The target is a bacterial AMMECR1 domain-containing protein. The site on it runs along the face of a helix, takes in the loop that follows, and includes a few residues from farther along the chain. The binder is a 115-residue nanobody, numbered sequentially rather than by an antibody scheme. Every structure and binding effect described here is computed, not measured.

Target sequence: MRPLSRLIPFILFFSTGLQVYAGENGLARFREIRANPILKAELISIVEAALLRAFGEAAELPQPKAPELRAPLGVFVTAKKNGEVRGCVGTLHPLQVGLPWEIAANLKRALFLDPRHRPVRREEIAGMEFYLTTAADPKLVDRIESISPARDAILLKAGNKEAVVLPGEAKTLRYLLAFAKVKAGIKKGDHYRVYRLSSETIKVK

Starting nanobody: QVQLQESGGGLVQAGGSLRLSCAASGSISSRLTATWYRQAPGKQREWVATMFVFGTIVYASSVEGRFTLSRDNAKNTVYLQMNSLKPEDTAVYYCNLNRNGRDYWGQGTQVTVSS

Predicted complex (target, then binder):
Amino acid sequence: MRPLSRLIPFILFFSTGLQVYAGENGLARFREIRANPILKAELISIVEAALLRAFGEAAELPQPKAPELRAPLGVFVTAKKNGEVRGCVGTLHPLQVGLPWEIAANLKRALFLDPRHRPVRREEIAGMEFYLTTAADPKLVDRIESISPARDAILLKAGNKEAVVLPGEAKTLRYLLAFAKVKAGIKKGDHYRVYRLSSETIKVK
Amino acid sequence: QVQLQESGGGLVQAGGSLRLSCAASGSISSRLTATWYRQAPGKQREWVATMFVFGTIVYASSVEGRFTLSRDNAKNTVYLQMNSLKPEDTAVYYCNLNRNGRDYWGQGTQVTVSS
Repeated sequence: MRPLSRLIPFILFFSTGLQVYAGENGLARFREIRANPILKAELISIVEAALLRAFGEAAELPQPKAPELRAPLGVFVTAKKNGEVRGCVGTLHPLQVGLPWEIAANLKRALFLDPRHRPVRREEIAGMEFYLTTAADPKLVDRIESISPARDAILLKAGNKEAVVLPGEAKTLRYLLAFAKVKAGIKKGDHYRVYRLSSETIKVK
Repeated sequence: QVQLQESGGGLVQAGGSLRLSCAASGSISSRLTATWYRQAPGKQREWVATMFVFGTIVYASSVEGRFTLSRDNAKNTVYLQMNSLKPEDTAVYYCNLNRNGRDYWGQGTQVTVSS
């Protein structure tokens, strides 16, 4: 067992060089950003730079000083066109050293590497909307029929296999479950659990 | 290279309107970020509003619903339409354009709102 490699960032170390904001999970962090126009403007500048970079434009990715915008965080990037999901890729747990890099990586994947959709072309961007979502606090769902695909963020998990479906990503419960199983690689006969996630979303374009 | 000139300031009564202009001597690219700041005497400079590269606009809470950013590329000009002006809007207003991390500043234009 390797108990410390994943726990040290969460509970055992506080750096005086990086002020830990409120000690809160990503949900409170997103609420704070959404309520503060300065933080929201900085978040949008990260997304705009990541868009330019995704299409080969030379742009530096902003590195804000505010901890809410720098600290590592799993994030989903949703691109919409004409009210429909055009790409949605993200991470429940952060894979990058900071939120700007997590956004840039997942934005690029949402644009080009979502297998449900053809790669996004540069000329489509003007007519598209972009959203960032963070999700946390899984609660086991006892009654599957209680799920609202329009309102609920859902995690399917079977051992190490997992997938998240964001609110509105699926139109029906039947499609939601089928899509999540394929996305997670959950096969017939696998025992899986369904969790409802709390989530916070910011429109950034 | 790029020089900015703010204009449109002046004295106006509370509840009135002004339109500030920020004219650039070079061509304004759709890839520029445009920001307005303001500074009242003895106070720190305050962010007012930003128009981002892909057209998203964000306003400070103190001006949202009253101020509107816009751009006219044919005239190389960014506008700040200021409605329902209040005495606390009194300040020197500065235009900033940013391209690839490079900032260009204007000289500022005075706005005075009388009660």

At the outset, the nanobody meets the target mostly through its CDR2 loop. Phe52, Val53, Phe54, Thr56 and Val58 lie along the target helix between Ala41 and Leu52, and the framework residue Trp47 rests against the target's Pro37, Ile38 and Ala41. Each step makes one or two replacements in the nanobody and compares the result with the parent, meaning the best design so far.

The first step is R31L, in CDR1. Where this replacement is made, the binder's predicted affinity is more or less preserved. Arg31 forms a salt bridge with the target's Glu57, but it also sits near the target's Arg122, another positive charge. Leucine gives up both the attraction and the repulsion and only grazes Glu57, so the two effects may roughly cancel. The starting design remains the parent.

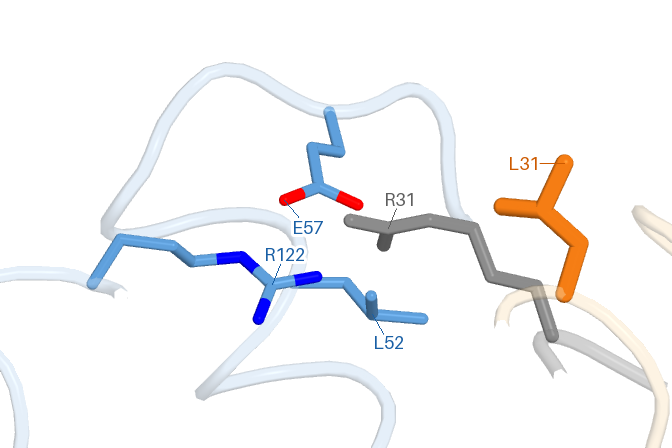
Close-up of R31L with the target's Leu52, Glu57 and Arg122, showing the old side chain in gray, the new one in orange and target residues in blue. Throughout, dashed lines are the polar contacts of just the one model drawn; a bond that most other predictions lack is treated as absent in the text.

The next step pairs R31W with F54Y, and together they are expected to weaken the complex. Tryptophan removes the salt bridge at position 31. Phe54, in CDR2, nestles among the target's Leu51, Leu52 and Ile125 and the long side chains of Glu48, Arg122 and Lys205, while its backbone hydrogen-bonds to Glu48. Tyrosine's extra hydroxyl could be awkward in that partly greasy hollow, but the variant cannot be placed reliably on the target, and either replacement might be responsible. Neither is kept.

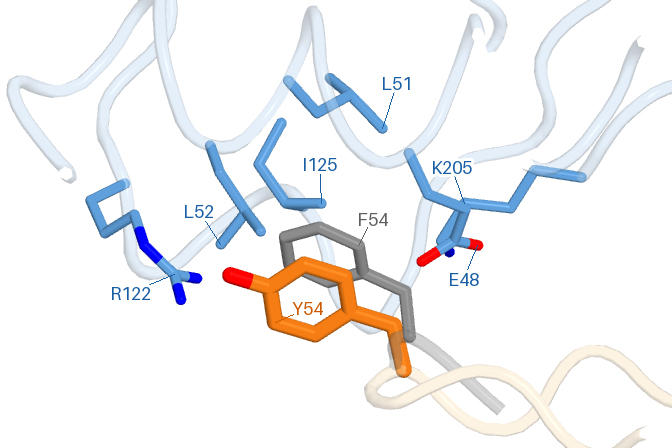
Close-up of F54Y, laid onto the parent's pose, with the target's Glu48, Leu51, Leu52, Arg122, Ile125 and Lys205.

With V53A, binding is expected to decrease relative to the parent. Val53 leans on the target's Leu52 and makes a backbone hydrogen bond to Glu48. Alanine has the same backbone but two fewer methyl groups, so lost hydrophobic contact is a plausible cause, although the variant has no dependable pose to confirm it. Valine stays.

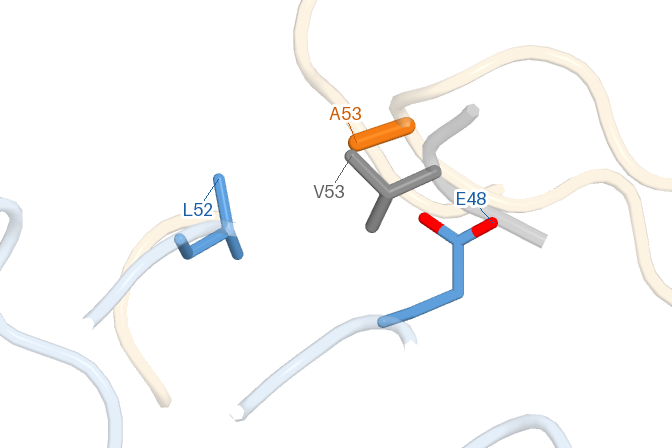
Close-up of V53A with the target's Glu48 and Leu52.

The variant carrying V58I and N100G is predicted to bind more weakly than the parent. The binder's Val58 covers the target's Ala41, where a longer side chain may be a tight fit. Asn100, in CDR3, only brushes the target's Ala58, and glycine there could loosen the binder's loop. With two changes and an uncertain pose, the cost cannot be assigned, and both are dropped.

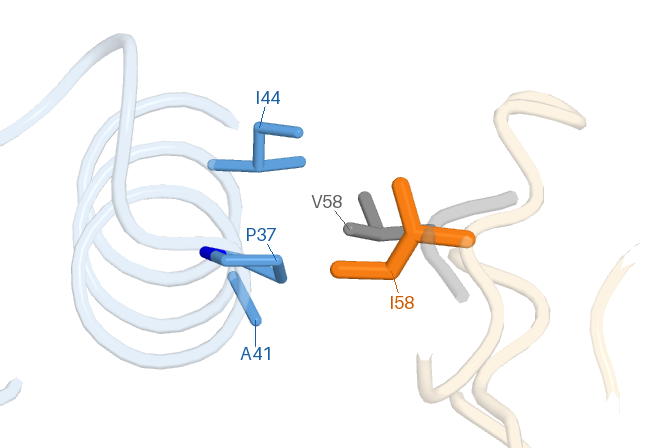
Close-up of V58I with the target's Pro37, Ala41 and Ile44.

According to the prediction, the F52I variant binds the target worse than the parent does. The ring of the binder's Phe52 spreads over the target's Ala41, Ile44, Ser45 and Glu48, spanning two turns of helix. Isoleucine is also hydrophobic, but it is smaller and branched, and probably cannot cover the same patch. No trustworthy pose emerges, and Phe52 is retained.

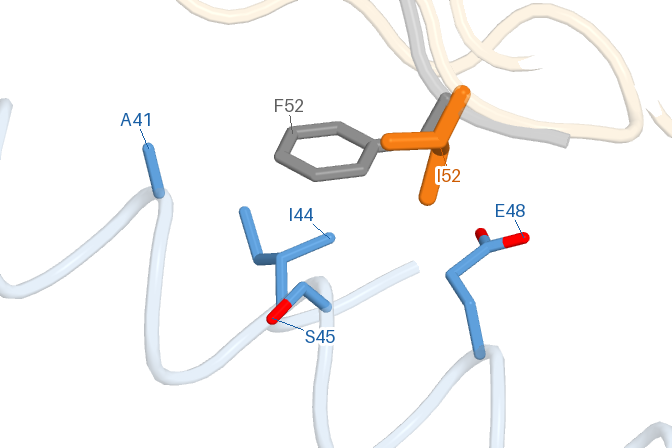
Close-up of F52I, laid onto the parent's pose, with the target's Ala41, Ile44, Ser45 and Glu48.

Next come R31F and Y59N together, and predicted affinity goes up. Phe31 leaves behind both the salt bridge to the target's Glu57 and the like charge of Arg122, and finds no lasting contact of its own. Asn59, in CDR2, just skims the target's Pro37, as the tyrosine did.

The visible gains are at neighboring positions. The binder's Leu32 now lies against the target's Glu48 and Ala49, and its Thr56 hydrogen-bonds to Glu48. Meanwhile, Val53 loses its backbone bond to Glu48, and Trp47 loses touch with Ala41. This suggests that the binder settles a little differently on the helix, though neither replacement can be credited alone. The double variant becomes the parent.

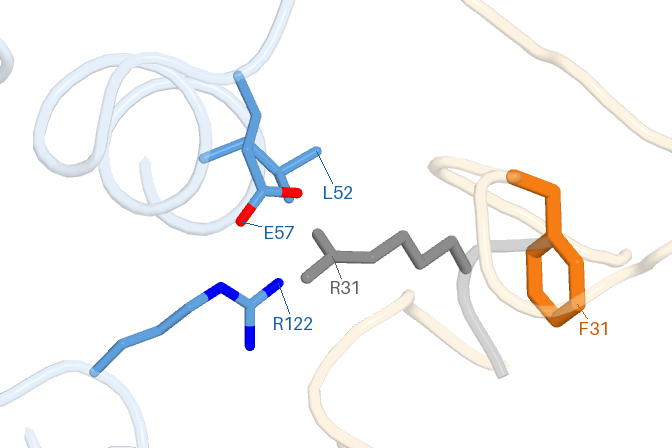
Close-up of R31F with the target's Leu52, Glu57 and Arg122.

Where I57K is made, in CDR2, the binder's modelled affinity climbs. Neither the isoleucine nor the lysine keeps up any contact with the target, so the contacts do not explain the gain. Lysine generally suits a water-exposed position better than isoleucine does, but that is only a guess at the cause. Lys57 is carried forward.

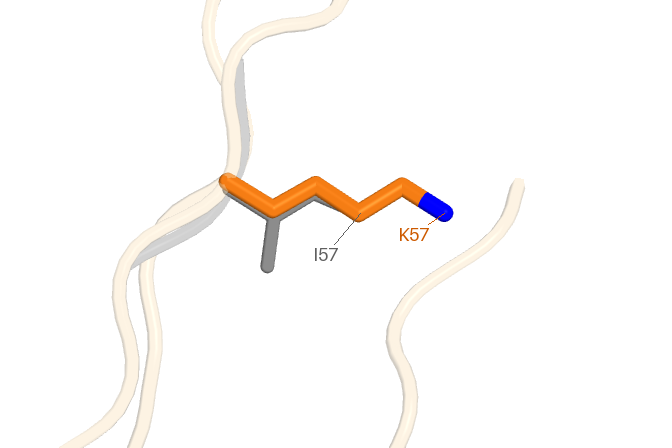
Close-up of I57K, with no target residue near enough to be drawn.

S30R, in CDR1, is expected to leave the strength of the complex essentially unchanged. Ser30 has no regular partner on the target, and arginine reaches just far enough to graze the target's Glu57. The binder's Asn100 also comes to rest against the target's Ala58. A glancing encounter between opposite charges is apparently worth little here, and the parent keeps its serine.

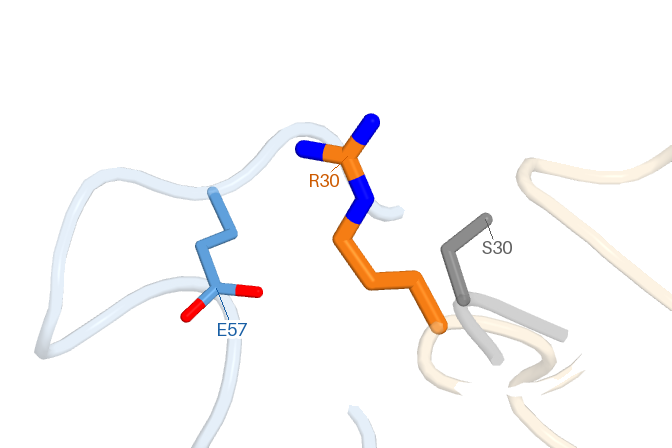
Close-up of S30R with the target's Glu57.

Once T56D is introduced, binding is expected to fall far below the parent's. Thr56 does two jobs, lying against the target's Ile44 and hydrogen-bonding to its Glu48. Aspartate does neither. It touches the target's Lys205, but it also puts a negative charge beside Glu48. Trading a hydrogen bond for a repulsion probably accounts for much of the loss, and the replacement is discarded.

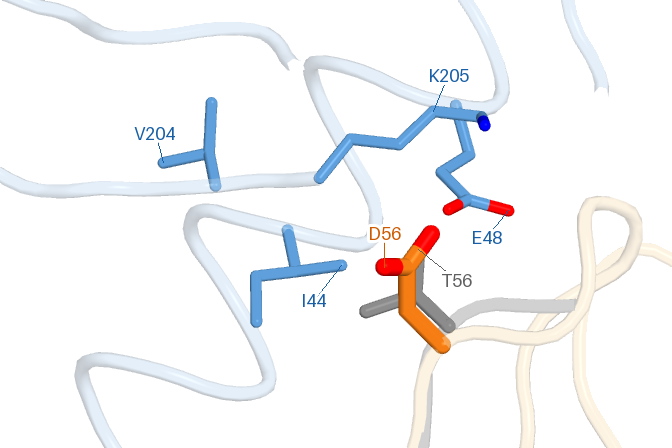
Close-up of T56D with the target's Ile44, Glu48, Val204 and Lys205.

The T33S variant is predicted to show much stronger binding than the parent. The replacement removes a single methyl group in CDR1, and neither residue holds a contact with the target. The one clear change at the interface is a loss, as the binder's Phe52 comes away from the target's Ala41, so the contacts offer no explanation. Serine may let the binder's own loops sit more comfortably. Ser33 joins the parent.

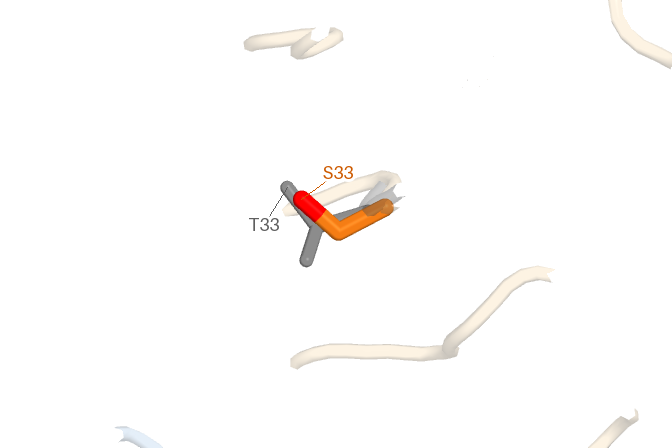
Close-up of T33S, with no target residue close enough to appear.

According to the prediction, combining L32G with V53I makes binding far worse. Glycine has no side chain to take over Leu32's hold on the target's Glu48 and Ala49. Ile53 sits against Glu48 and bonds to it through the backbone, but gives up valine's contact with the target's Leu52.

The rest of the interface shifts too. The binder's Phe52 gains the target's Ala41 and its Val58 gains Pro37, while Trp47 loses the Ala41 contact it had recovered. Thr56 loses its hydrogen bond to Glu48, and Asn100 loses one that it makes in the parent to the backbone of the target's Glu60. The new contacts seem a poor exchange for the old, and neither replacement is kept.

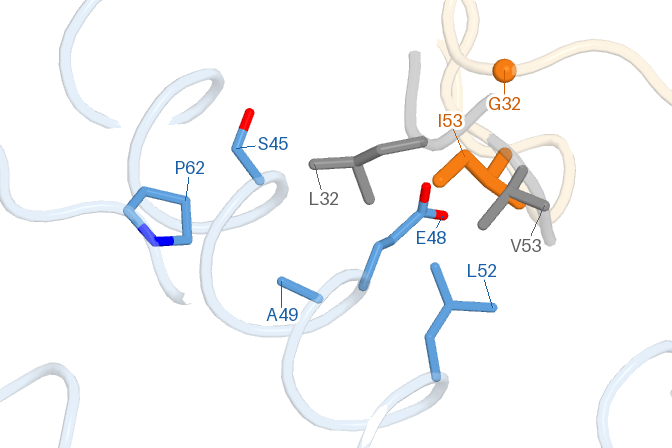
Close-up of L32G and V53I with the target's Ser45, Glu48, Ala49, Leu52 and Pro62.

Predicted affinity for the variant with L32S and V58Y goes down sharply. Serine is small and polar where Leu32 offers a hydrophobic surface to the target's Glu48 and Ala49, and tyrosine is much bulkier than the valine over the target's Ala41. A gap at one position or crowding at the other could be to blame, but the pose is too uncertain to tell. The parent stands.

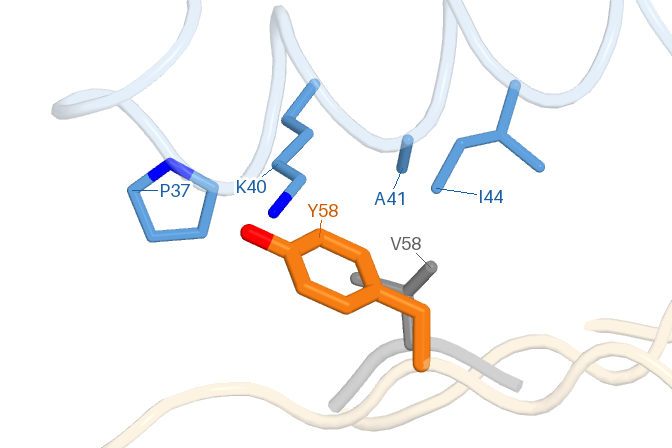
Close-up of V58Y with the target's Pro37, Lys40, Ala41 and Ile44.

Where F54L and N100R are made together, computed affinity drops steeply. Leucine keeps position 54 hydrophobic but lacks the flat ring that fits among the target's Leu51, Leu52, Arg122 and Ile125. In this parent, Asn100 lies along the target's Ala58 and Ala59 and bonds to the backbone of Glu60, a short-range fit that a long arginine may struggle to copy. The variant finds no convincing position on the target and is set aside.

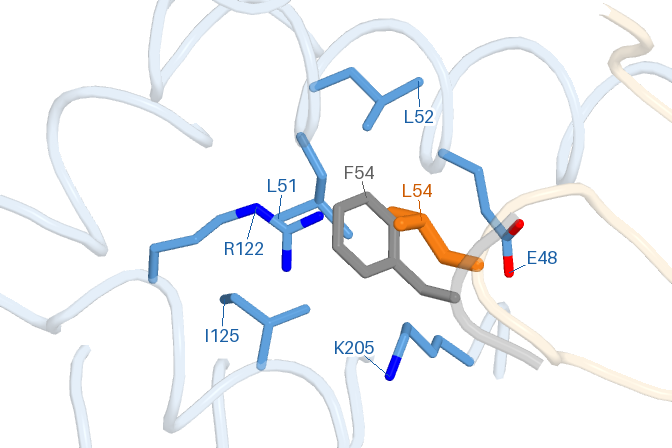
Close-up of F54L with the target's Glu48, Leu51, Leu52, Arg122, Ile125 and Lys205.

The pair T56N and N100Y is expected to weaken the complex greatly. Asn56 leaves the target's Ile44 and Glu48, instead touching Lys205 and hydrogen-bonding to the backbone of Val204. Tyr100 keeps contact with the target's Ala58 but loses Ala59 and the bond to Glu60, and the binder's Trp47 slips off Ile38.

The two replacements cannot be separated. Still, asparagine, like aspartate before it, turns toward Lys205, which hints that this corner of the target is no substitute for Ile44 and Glu48. Both are dropped.

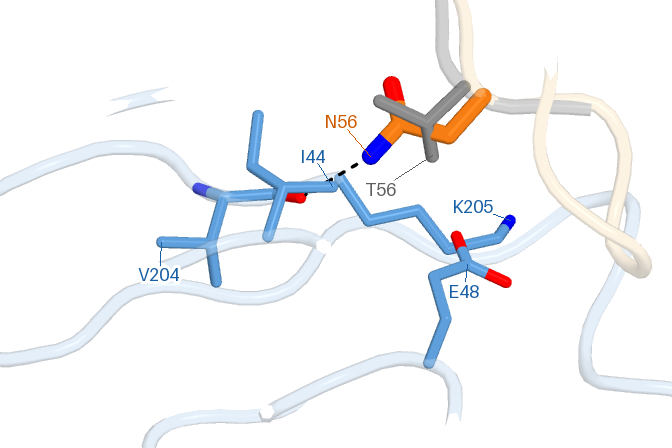
Close-up of T56N with the target's Ile44, Glu48, Val204 and Lys205.

With F52W and G55K, both in CDR2, binding is expected to decrease markedly relative to the parent. Trp52 keeps phenylalanine's contacts, reaches the target's Ala41 and adds a hydrogen bond to Ser45. Lys55, despite its positive charge, only skims the target's Glu48, as glycine did. The binder's Phe54 gains a backbone bond to Lys205, but Trp47 loses the target's Pro37 and Ala41, and Val58 loses Ala41 as well. That end of the interface appears to loosen, and the parent is unchanged.

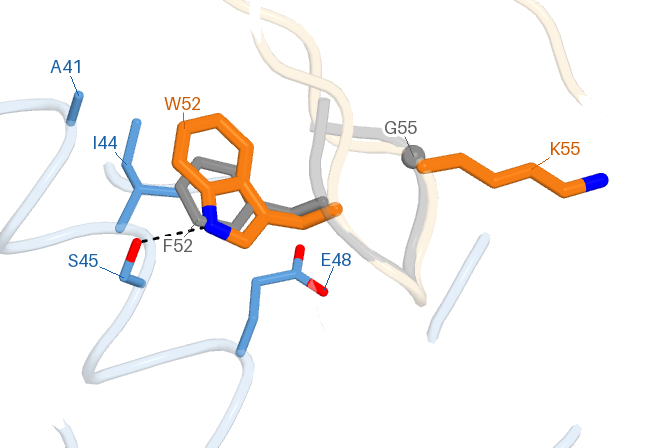
Close-up of F52W and G55K with the target's Ala41, Ile44, Ser45 and Glu48.

The variant with F54T and N100V is expected to bind far more weakly than the parent. Threonine is probably too small and polar for the hollow that Phe54 fills, and valine's side chain cannot make Asn100's kind of hydrogen bond to the target's Glu60 backbone. No reliable pose is available to show which matters more, and neither replacement goes forward.

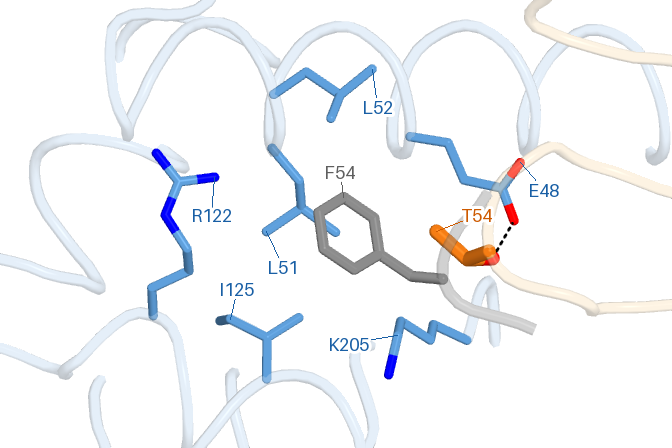
Close-up of F54T with the target's Glu48, Leu51, Leu52, Arg122, Ile125 and Lys205.

According to the prediction, F52W on its own binds worse than the parent. Tryptophan again reaches the target's Ala41 and bonds to Ser45, and Phe54 again bonds to Lys205. But the binder's Val58 loses Ala41, perhaps nudged aside by the larger ring, so extra hydrogen bonds do not guarantee a better fit. The loss is smaller than with G55K included, which suggests that replacing Gly55 carries a cost of its own. Phe52 stays.

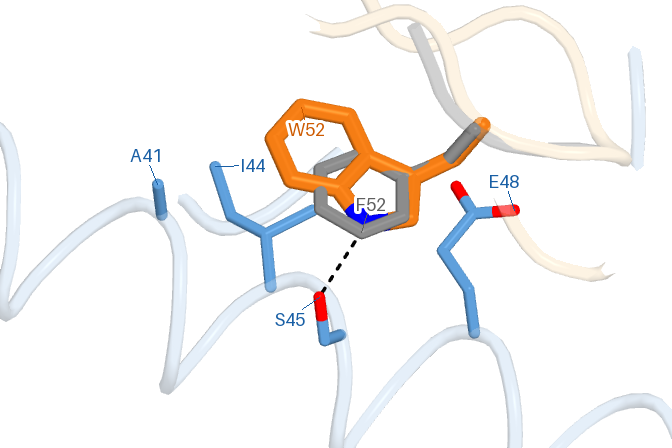
Close-up of F52W with the target's Ala41, Ile44, Ser45 and Glu48.

Predicted affinity for the F52D variant goes down a long way. Phe52 covers the target's Ile44, Ser45 and Glu48, whereas aspartate offers little hydrophobic surface and would bring a negative charge close to Glu48. The pose is unreliable, so this reading is an inference, but alongside isoleucine and tryptophan it suggests that the position is particular about both shape and charge. The replacement is not kept.

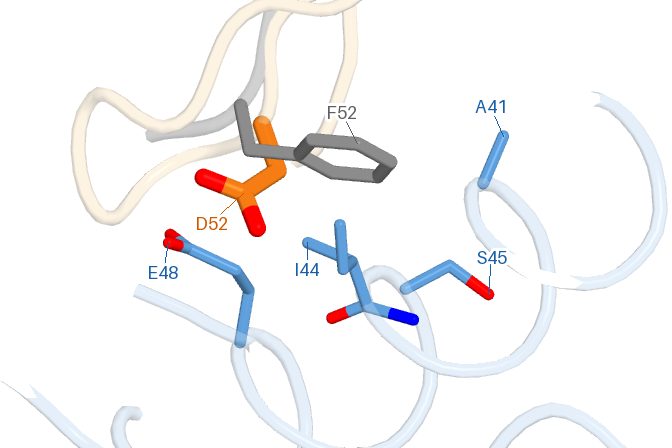
Close-up of F52D, laid onto the parent's pose, with the target's Ala41, Ile44, Ser45 and Glu48.

The best design overall carries R31F, T33S, I57K and Y59N. It is predicted to bind far better than the starting nanobody, and its interface is modelled with confidence.

Final nanobody: QVQLQESGGGLVQAGGSLRLSCAASGSISSFLSATWYRQAPGKQREWVATMFVFGTKVNASSVEGRFTLSRDNAKNTVYLQMNSLKPEDTAVYYCNLNRNGRDYWGQGTQVTVSS

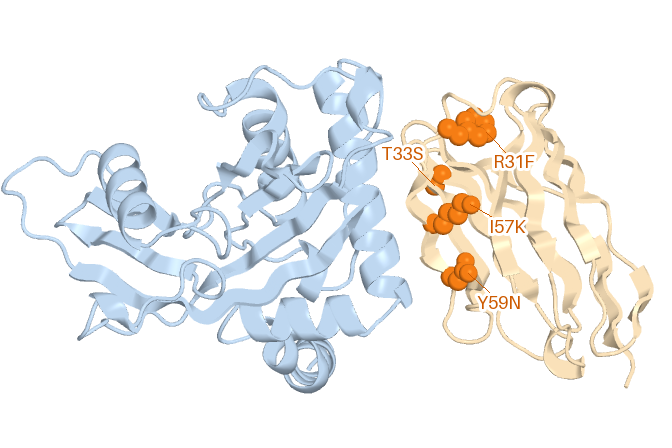
The whole final complex, with the target in pale blue, the binder in pale orange and the side chains that differ from the start as orange spheres.

For this target, the predictions favor a closely fitted, mostly hydrophobic surface along the helix, with a few neutral hydrogen-bonding groups around it. On the binder, position 52 does best with phenylalanine over the target's Ile44, Ser45 and Glu48. Position 53 prefers valine to alanine against the target's Leu52, and position 56 suits threonine, which touches Ile44 while bonding to Glu48.

The interface also rests on the binder's Phe54 in the hollow by the target's Leu51 and Ile125, Leu32 against Glu48 and Ala49, Val58 over Ala41, and Asn100 along the loop from Ala58 to Glu60. Every variant that alters one of these is predicted to bind worse, though each carries a second replacement, so the case for them is less direct. The binder's Trp47, never replaced, covers the target's Pro37, Ile38 and Ala41.

The predictions disfavor negative charge near the target's Glu48, a larger or smaller side chain at binder position 52, and probably lysine in place of Gly55, and they give little reward for reaching toward the target's Glu57. What they favor is keeping the central contacts intact and adjusting the residues beside them, since the binder's Phe31, Ser33, Lys57 and Asn59 all arrive in improved designs while making little or no contact with the target.